The target was a thioesterase superfamily protein from Alphaproteobacteria.

Here is its sequence: MNLWLRVVAVIVSTFFRPRIPFSGDSVLRFRVWPHDLDINIHMNNARYMALMDLGRLDLIVRCGLWRRVLKDRWQPVIGAALVRFRRPLGPFQRFTLTSRVLGWDEKWLYIEHVLQSGATVACHAVVRGAFVAQGAVIPPQQVADLAGGGVSQPLPAWIAAWRDADRAFEPA

And here is the starting binder, a nanobody, numbered sequentially like the target: QLQLVESGGGLVQAGGSMRLSCAASGTIKHYIMGWHRQAPGKQRELVAKILGEETNYDDSVKGRFTISRDNTKNTVYLQMNSLKVEDTAVYYCAAKQFWDTDFRYWGQGTQVTVSS

The predicted pose of the binder on its target:
Amino acid sequence: MNLWLRVVAVIVSTFFRPRIPFSGDSVLRFRVWPHDLDINIHMNNARYMALMDLGRLDLIVRCGLWRRVLKDRWQPVIGAALVRFRRPLGPFQRFTLTSRVLGWDEKWLYIEHVLQSGATVACHAVVRGAFVAQGAVIPPQQVADLAGGGVSQPLPAWIAAWRDADRAFEPA
Amino acid sequence: QLQLVESGGGLVQAGGSMRLSCAASGTIKHYIMGWHRQAPGKQRELVAKILGEETNYDDSVKGRFTISRDNTKNTVYLQMNSLKVEDTAVYYCAAKQFWDTDFRYWGQGTQVTVSS
């Protein structure tokens, strides 16, 4: 199944699946197809990132935010991603994408993505993102409130380290 | 800090069965949980691991051992069937988070002795 058919199938199916809480797990199941492969006969790294987009879409729809996103024309933006490639996925290998809201700070929502085959992690990522409407960033706590979320879970300590490293990239 | 406490070890005859339990001090839902064992004079080896509903096993125990978990009780189990003398070891429950390369959290271990 090519990437476009996979995208369409996920988009259609997510509207029929049960609602999940804002801090709940999105679980999507896939198989590696020949068009997913790179020249080393393993799943292309860019494919992992594209599948993670589908996990975030499943979360947005199933936690009840999608109507507000459409009505108020919220634009999802990705600020950064930390991605670790642990094991390659080979041809026809079945795998699972689990996506969840890890937590948020004053600026970013942090979304964790895990691709696994069996009990082995193939790829682990955390994406930080936000919604923008009419030129302004929607505060993450406001997004959580609309989805019935509570207070953010404590973020893992390495998130602070990641944010500190990012300041080194910014102009003085 | 996740704390792990094993129970259920002891003496069993070859061909018998035993179930190990590992109680965690907090939620284990988003951890990779595993059972390791260390026989006398040998290195500790991974026996089984579980992430979500998916499991992996060492070849020496496939078909005989089953790892499972109950997220509501924060407990991991190792069902050991058709036990062999070579399964004699201290069994450790362990956990790691997704960014960990190695298992970080360990129980104290429970002795399993299989007599012939």

Every structure and outcome you will meet is a computed prediction, untested at the bench.

We begin with H30->Q/L51->Q/F98->H, one edit in each of the binder's CDR loops. H30 hydrogen-bonded to target D25 and leaned on R100, L51 lay against target Q116 and A119, and F98 covered target E112, V114 and H124. These edits were expected to weaken binding greatly relative to the template, meaning the best design so far. The variant could not be placed reliably. Lost packing may explain that, though no single edit can be blamed.

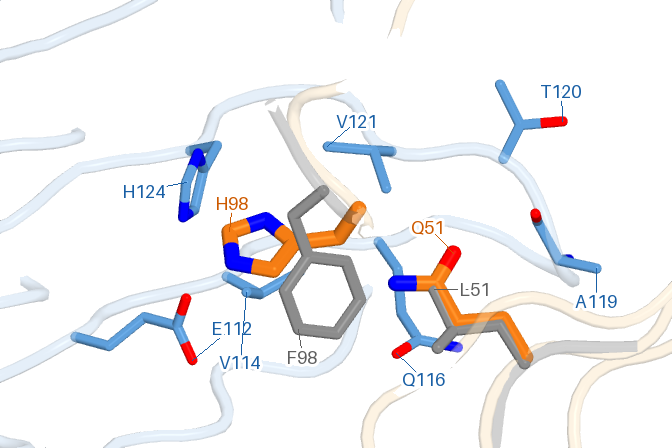
F98->H/L51->Q laid onto the template's pose, with old side chains gray, new ones orange, and target E112, V114, Q116, A119 and H124 among the residues in blue. These views use one predicted model apiece and draw its polar contacts as dashes; the text follows the consensus of the predictions, so the two can differ.

Next came F98->Q/W99->D/T101->Y, all in CDR3. The backbones of F98 and W99 hydrogen-bonded to target R86 and R84, respectively. The W99 ring rested on target H124, P156 and W158, while T101 grazed both arginines. This form was predicted to grip the target far less tightly. No dependable pose emerged, perhaps because neighboring aromatic rings had turned polar together.

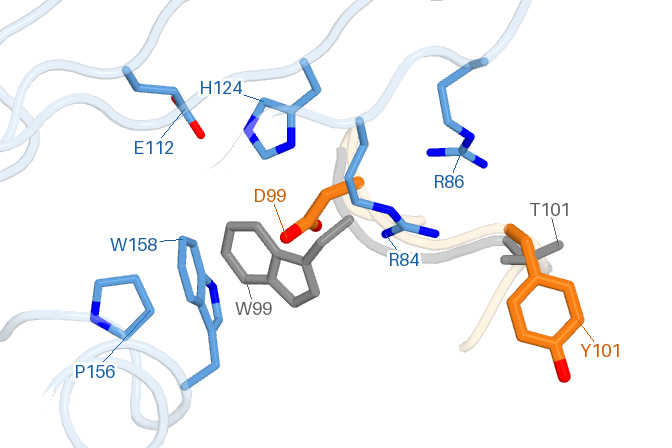
W99->D/T101->Y laid onto the template's pose, near target R84, R86, H124, P156 and W158.

E53->V changed a CDR2 glutamate at the fringe of target R29. Predicted binding trailed that of the template. Valine stayed just as peripheral, and binder E54 took up a salt bridge with that arginine. A negative charge at 53 probably helped even without close contact.

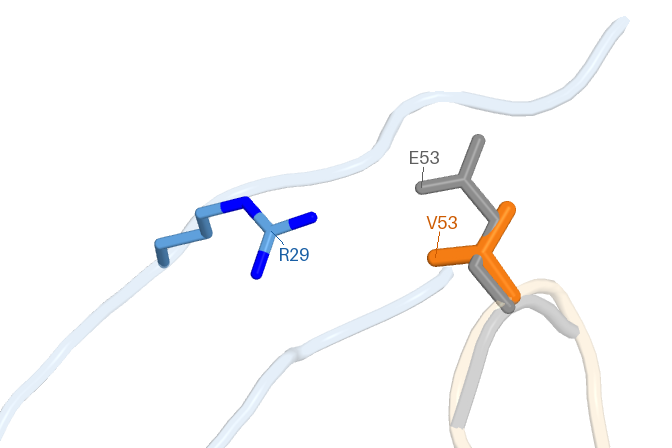
E53->V beside target R29.

F98->W enlarged the CDR3 ring that lay over target E112, V114 and H124. The edit was expected to weaken binding. Tryptophan met the same residues and kept the backbone bond to target R86, so the contacts don't explain the loss. The extra bulk may have fitted awkwardly.

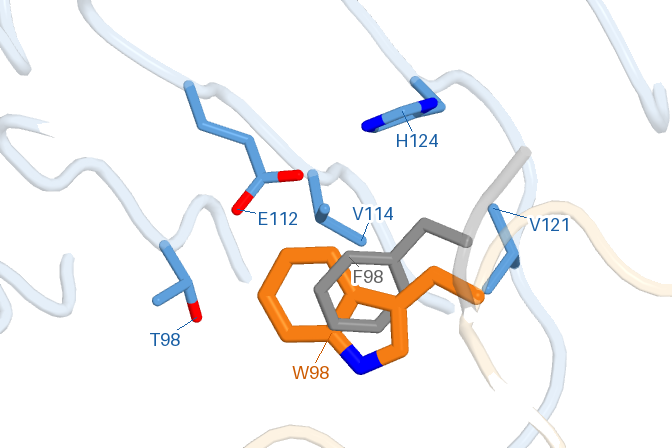
F98->W among target T98, E112, V114, V121 and H124.

Now take L51->Y in CDR2, where leucine nestled against target Q116 and A119 and made a backbone hydrogen bond to Q116. The tyrosine form was modelled as holding the target much less tightly, and its placement was uncertain. A large, rigid ring plausibly needed more room than this spot offered.

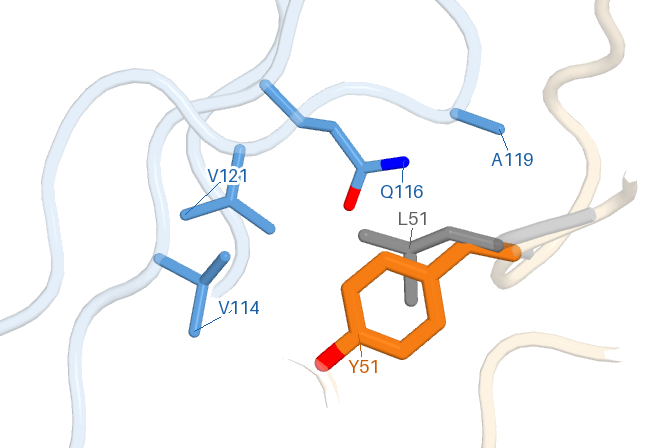
L51->Y near target V114, Q116, A119 and V121.

E54->G removed a CDR2 side chain that rested against target G118. Computed binding surpassed that of the template, and this design became the new template. Glycine only skimmed target Q116, G118 and A119, so added contact was not the explanation. It may have eased the CDR2 turn, or spared a charged group from shedding water against the target's loop.

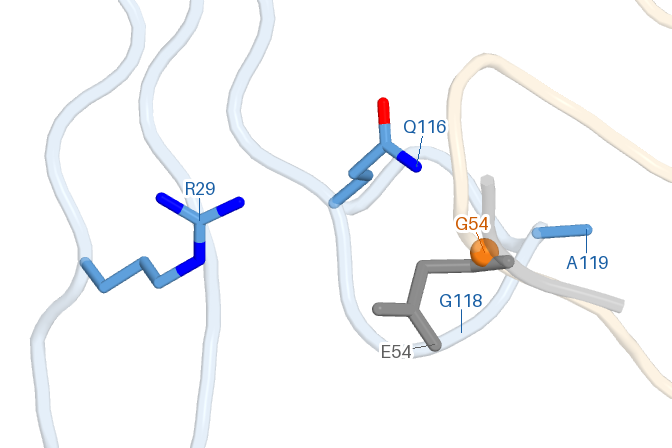
E54->G with target R29, Q116, G118 and A119.

On that background came I32->V/L51->N/F98->S. I32, in CDR1, lightly brushed target A119 and V121, L51 sat against target Q116 and A119, and F98 spanned target E112, V114 and H124. The combination was expected to weaken binding sharply. V32 had no lasting contact, and S98 kept only target H124, losing the backbone bond to R86. N51 actually added hydrogen bonds to target Q116 and A119, but these apparently could not repay what the design lost overall.

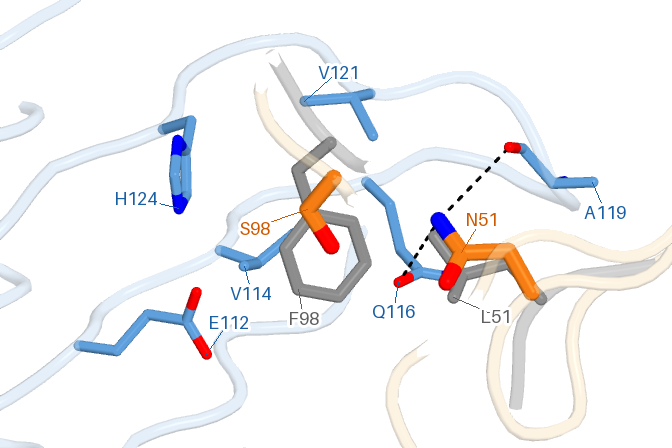
L51->N/F98->S facing target E112, V114, Q116, A119, V121 and H124.

Consider I50->M/N56->D/D100->Y. In CDR2, I50 scarcely reached target A119, while N56 hydrogen-bonded to the backbone of target A119 and T120 and to the T120 side chain. D100, in CDR3, lay at the edge of target R86. This form had a looser predicted grip. The edited positions kept their contacts, and binder F98 gained target V121, but binder H30 lost its hydrogen bond to target D25 and binder W99 left target W158. That suggests a shift across the interface, which can't be assigned to any one edit.

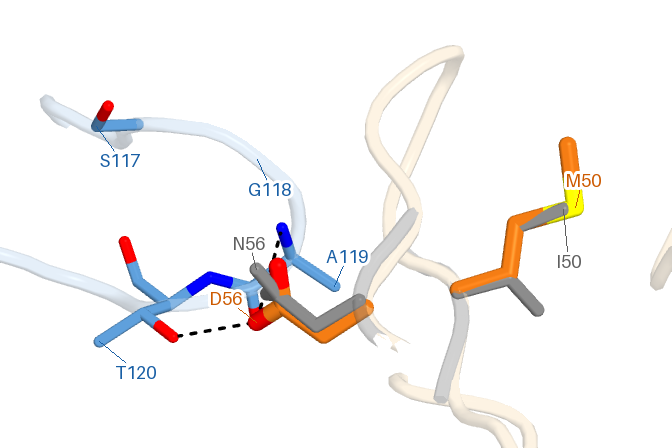
N56->D/I50->M alongside target S117, G118, A119 and T120.

T101->V swapped a hydroxyl for a methyl at a CDR3 position just grazing target R86. Modelled binding resembled that of the template, which stayed in place. Valine made the same glancing contact, so the hydroxyl had probably contributed little.

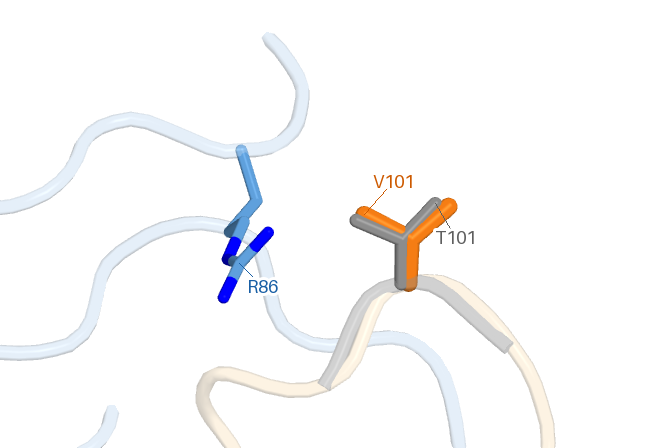
T101->V next to target R86.

I50->L moved a branch in the CDR2 side chain that had only marginal contact with target A119. It was expected to weaken binding. Leucine was equally marginal, yet binder N56 lost its bond to the backbone of target T120, and binder W99 came away from target H124. Position 50 may therefore act indirectly, supporting the residues that do meet the target.

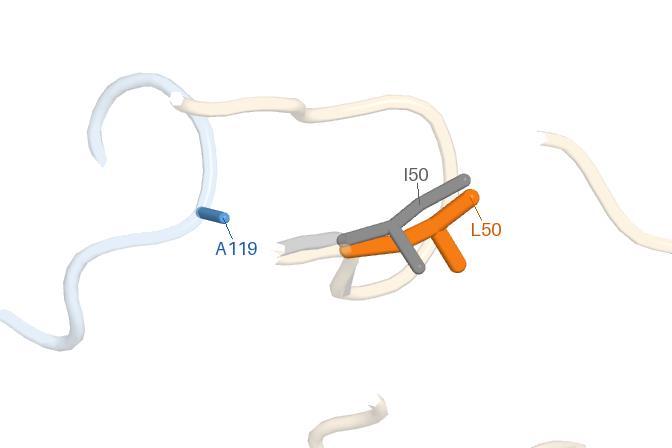
I50->L near target A119.

What about N56->V, replacing the CDR2 amide that hydrogen-bonded to target A119 and T120? The valine form was predicted to hold on far less tightly. It still lay against A119, but the hydrogen bonds were gone. A nonpolar side chain probably left the polar groups of this target loop without a partner.

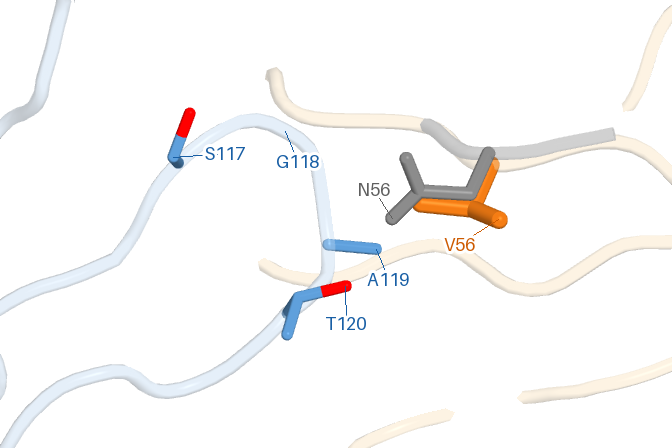
N56->V with target S117, G118, A119 and T120.

W99->H shrank the CDR3 residue that leaned on target H124 and W158 and bonded through its backbone to R84. Predicted binding was about level with the template's, and the edit was not kept. Histidine made only faint contact with target R84, R86 and W158. Those thinner contacts don't account for the outcome, which reminds us that a prominent residue can still be replaceable.

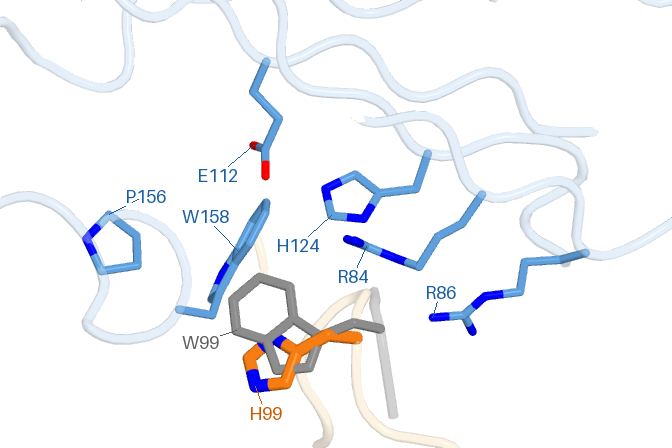
W99->H among target R84, R86, H124, P156 and W158.

T101->A trimmed the CDR3 threonine on the outskirts of target R86. This was expected to leave binding much as it was, and the template did not change. Alanine made no persistent contact, again suggesting that threonine had done little there.

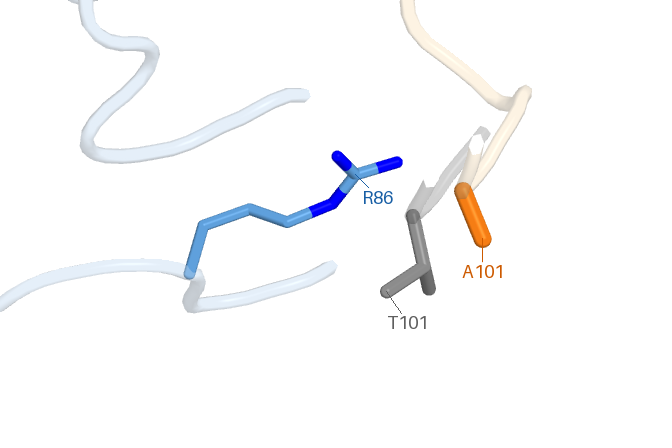
T101->A beside target R86.

K49->D reversed a charge in CDR2, where lysine lay along target A119 and hydrogen-bonded to T120. This form's computed grip was far weaker. Aspartate still touched A119 but lost the hydrogen bond. Binder N56 also lost its bond to the backbone of target T120, and binder H30 its bond to target D25. Lysine's reach and donor group likely mattered, and aspartate offered neither.

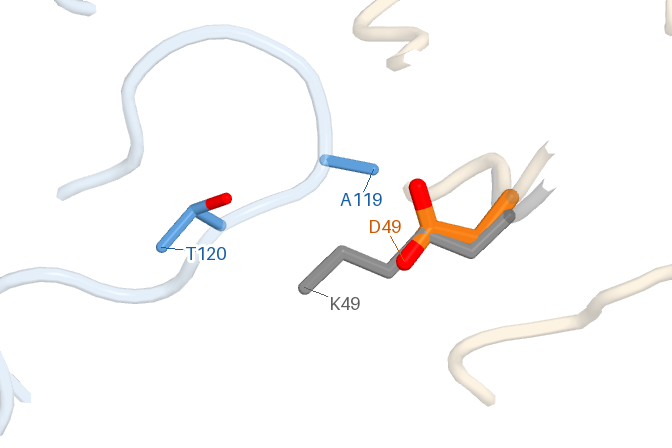
K49->D facing target A119 and T120.

Then came G54->S/N56->R/D100->L. In CDR2, G54 skimmed the target loop around G118 and N56 bonded to target A119 and T120, while D100 in CDR3 hardly met target R86. Predicted binding fell far behind the template's, with no trustworthy pose to inspect. Arginine may have been too long for the site at 56, although the other edits could have contributed.

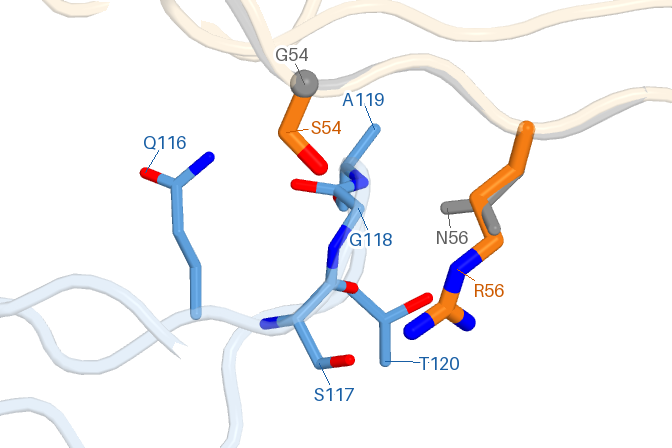
N56->R/G54->S laid onto the template's pose, by target Q116, S117, G118, A119 and T120.

N56->Y put an aromatic ring in place of that same CDR2 partner of target A119 and T120. The edit was expected to weaken binding severely. Tyrosine kept just a trace of contact with A119 and none of the hydrogen bonds. Having a polar group was apparently not enough when it sat so far from the backbone.

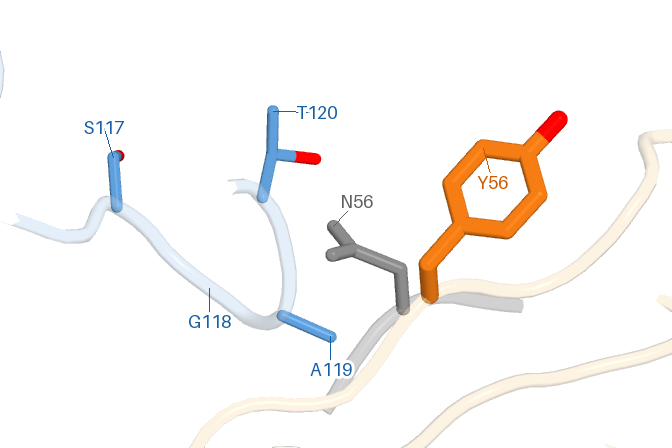
N56->Y near target S117, G118, A119 and T120.

F98->P replaced the CDR3 phenylalanine that covered target E112, V114 and H124. The proline form was predicted to grip more tightly, and it became the template, carrying E54->G along. P98 kept the backbone bond to target R86, while its packing narrowed to V114. Since proline restricts the backbone, it may have held CDR3 in a shape suited to binding, outweighing the lost surface.

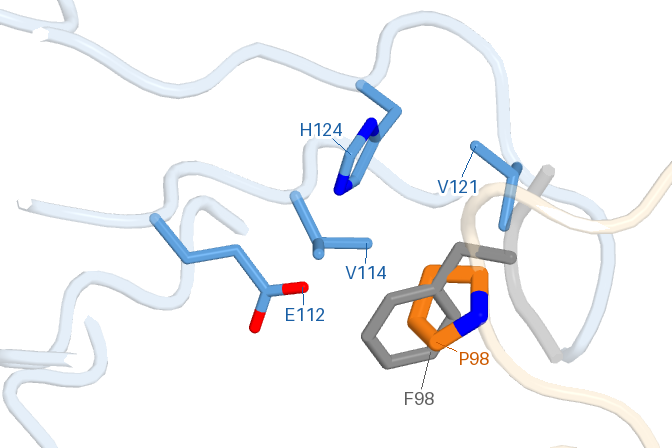
F98->P with target E112, V114, V121 and H124.

That brings us to N56->D/K96->Q/T101->D. N56 tied CDR2 to target A119 and T120. In CDR3, K96 had no stable target partner, and T101 brushed target R84 and R86. Modelled binding exceeded the template's, and these edits were kept. D56 preserved the hydrogen bonds and added contact with target G118, Q96 remained unengaged, and D101 formed salt bridges with both arginines. Charge pairing is an attractive explanation, perhaps helped by removing a positive lysine. But none of these edits was tried alone, and N56->D had also appeared in a design predicted to bind less well.

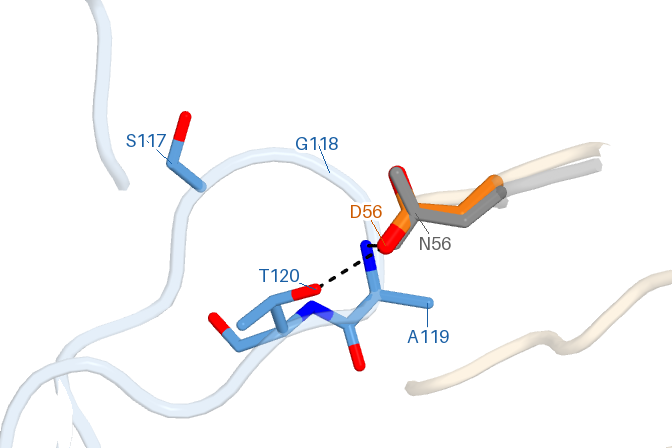
N56->D alongside target S117, G118, A119 and T120.

So the best design of the series carried E54->G/N56->D/K96->Q/F98->P/T101->D, and it was predicted to bind far better than the start, in a confidently modelled pose.

Its sequence was: QLQLVESGGGLVQAGGSMRLSCAASGTIKHYIMGWHRQAPGKQRELVAKILGEGTDYDDSVKGRFTISRDNTKNTVYLQMNSLKVEDTAVYYCAAQQPWDDDFRYWGQGTQVTVSS

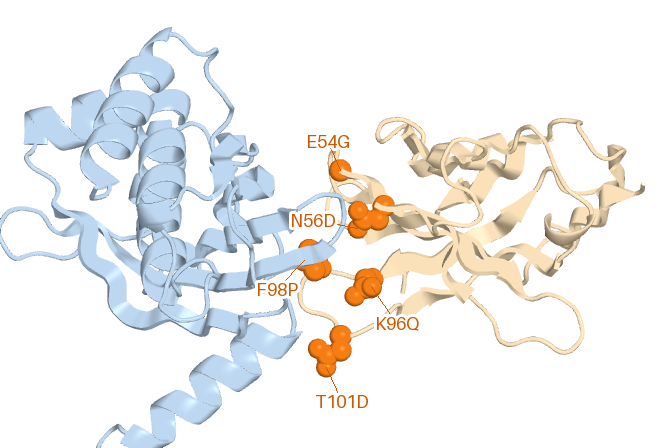
The whole final complex, with the target pale blue, the binder pale orange, and side chains that differ from the start as orange spheres.

What, then, does this target want from a binder? Along target Q116 to T120, the predictions favored a closely fitted CDR2: a long hydrogen-bond donor at K49, a medium aliphatic side chain at L51, and a short polar one, asparagine or aspartate, at 56. Around those, they preferred isoleucine at 50, glycine at 54 and glutamate at 53, which ended in a salt bridge with target R29. In CDR1, H30 engaged target D25 and R100, though it was never edited alone.

In CDR3, the predictions favored proline at 98 against target V114. The best design also made backbone bonds from 98, 99 and 100 to target R84 or R86, and offered those arginines an acid at 101. Position 99 accepted tryptophan or histidine, and small neutral residues at 101 were interchangeable.

The predictions argued against large rings at binder 51 or 56, valine at 53 or 56, an acid at 49, leucine at 50 and tryptophan at 98, and against turning several nonpolar contacts polar at once. Overall, they seemed to reward well-placed hydrogen bonds, loop shape and matching charge over added bulk.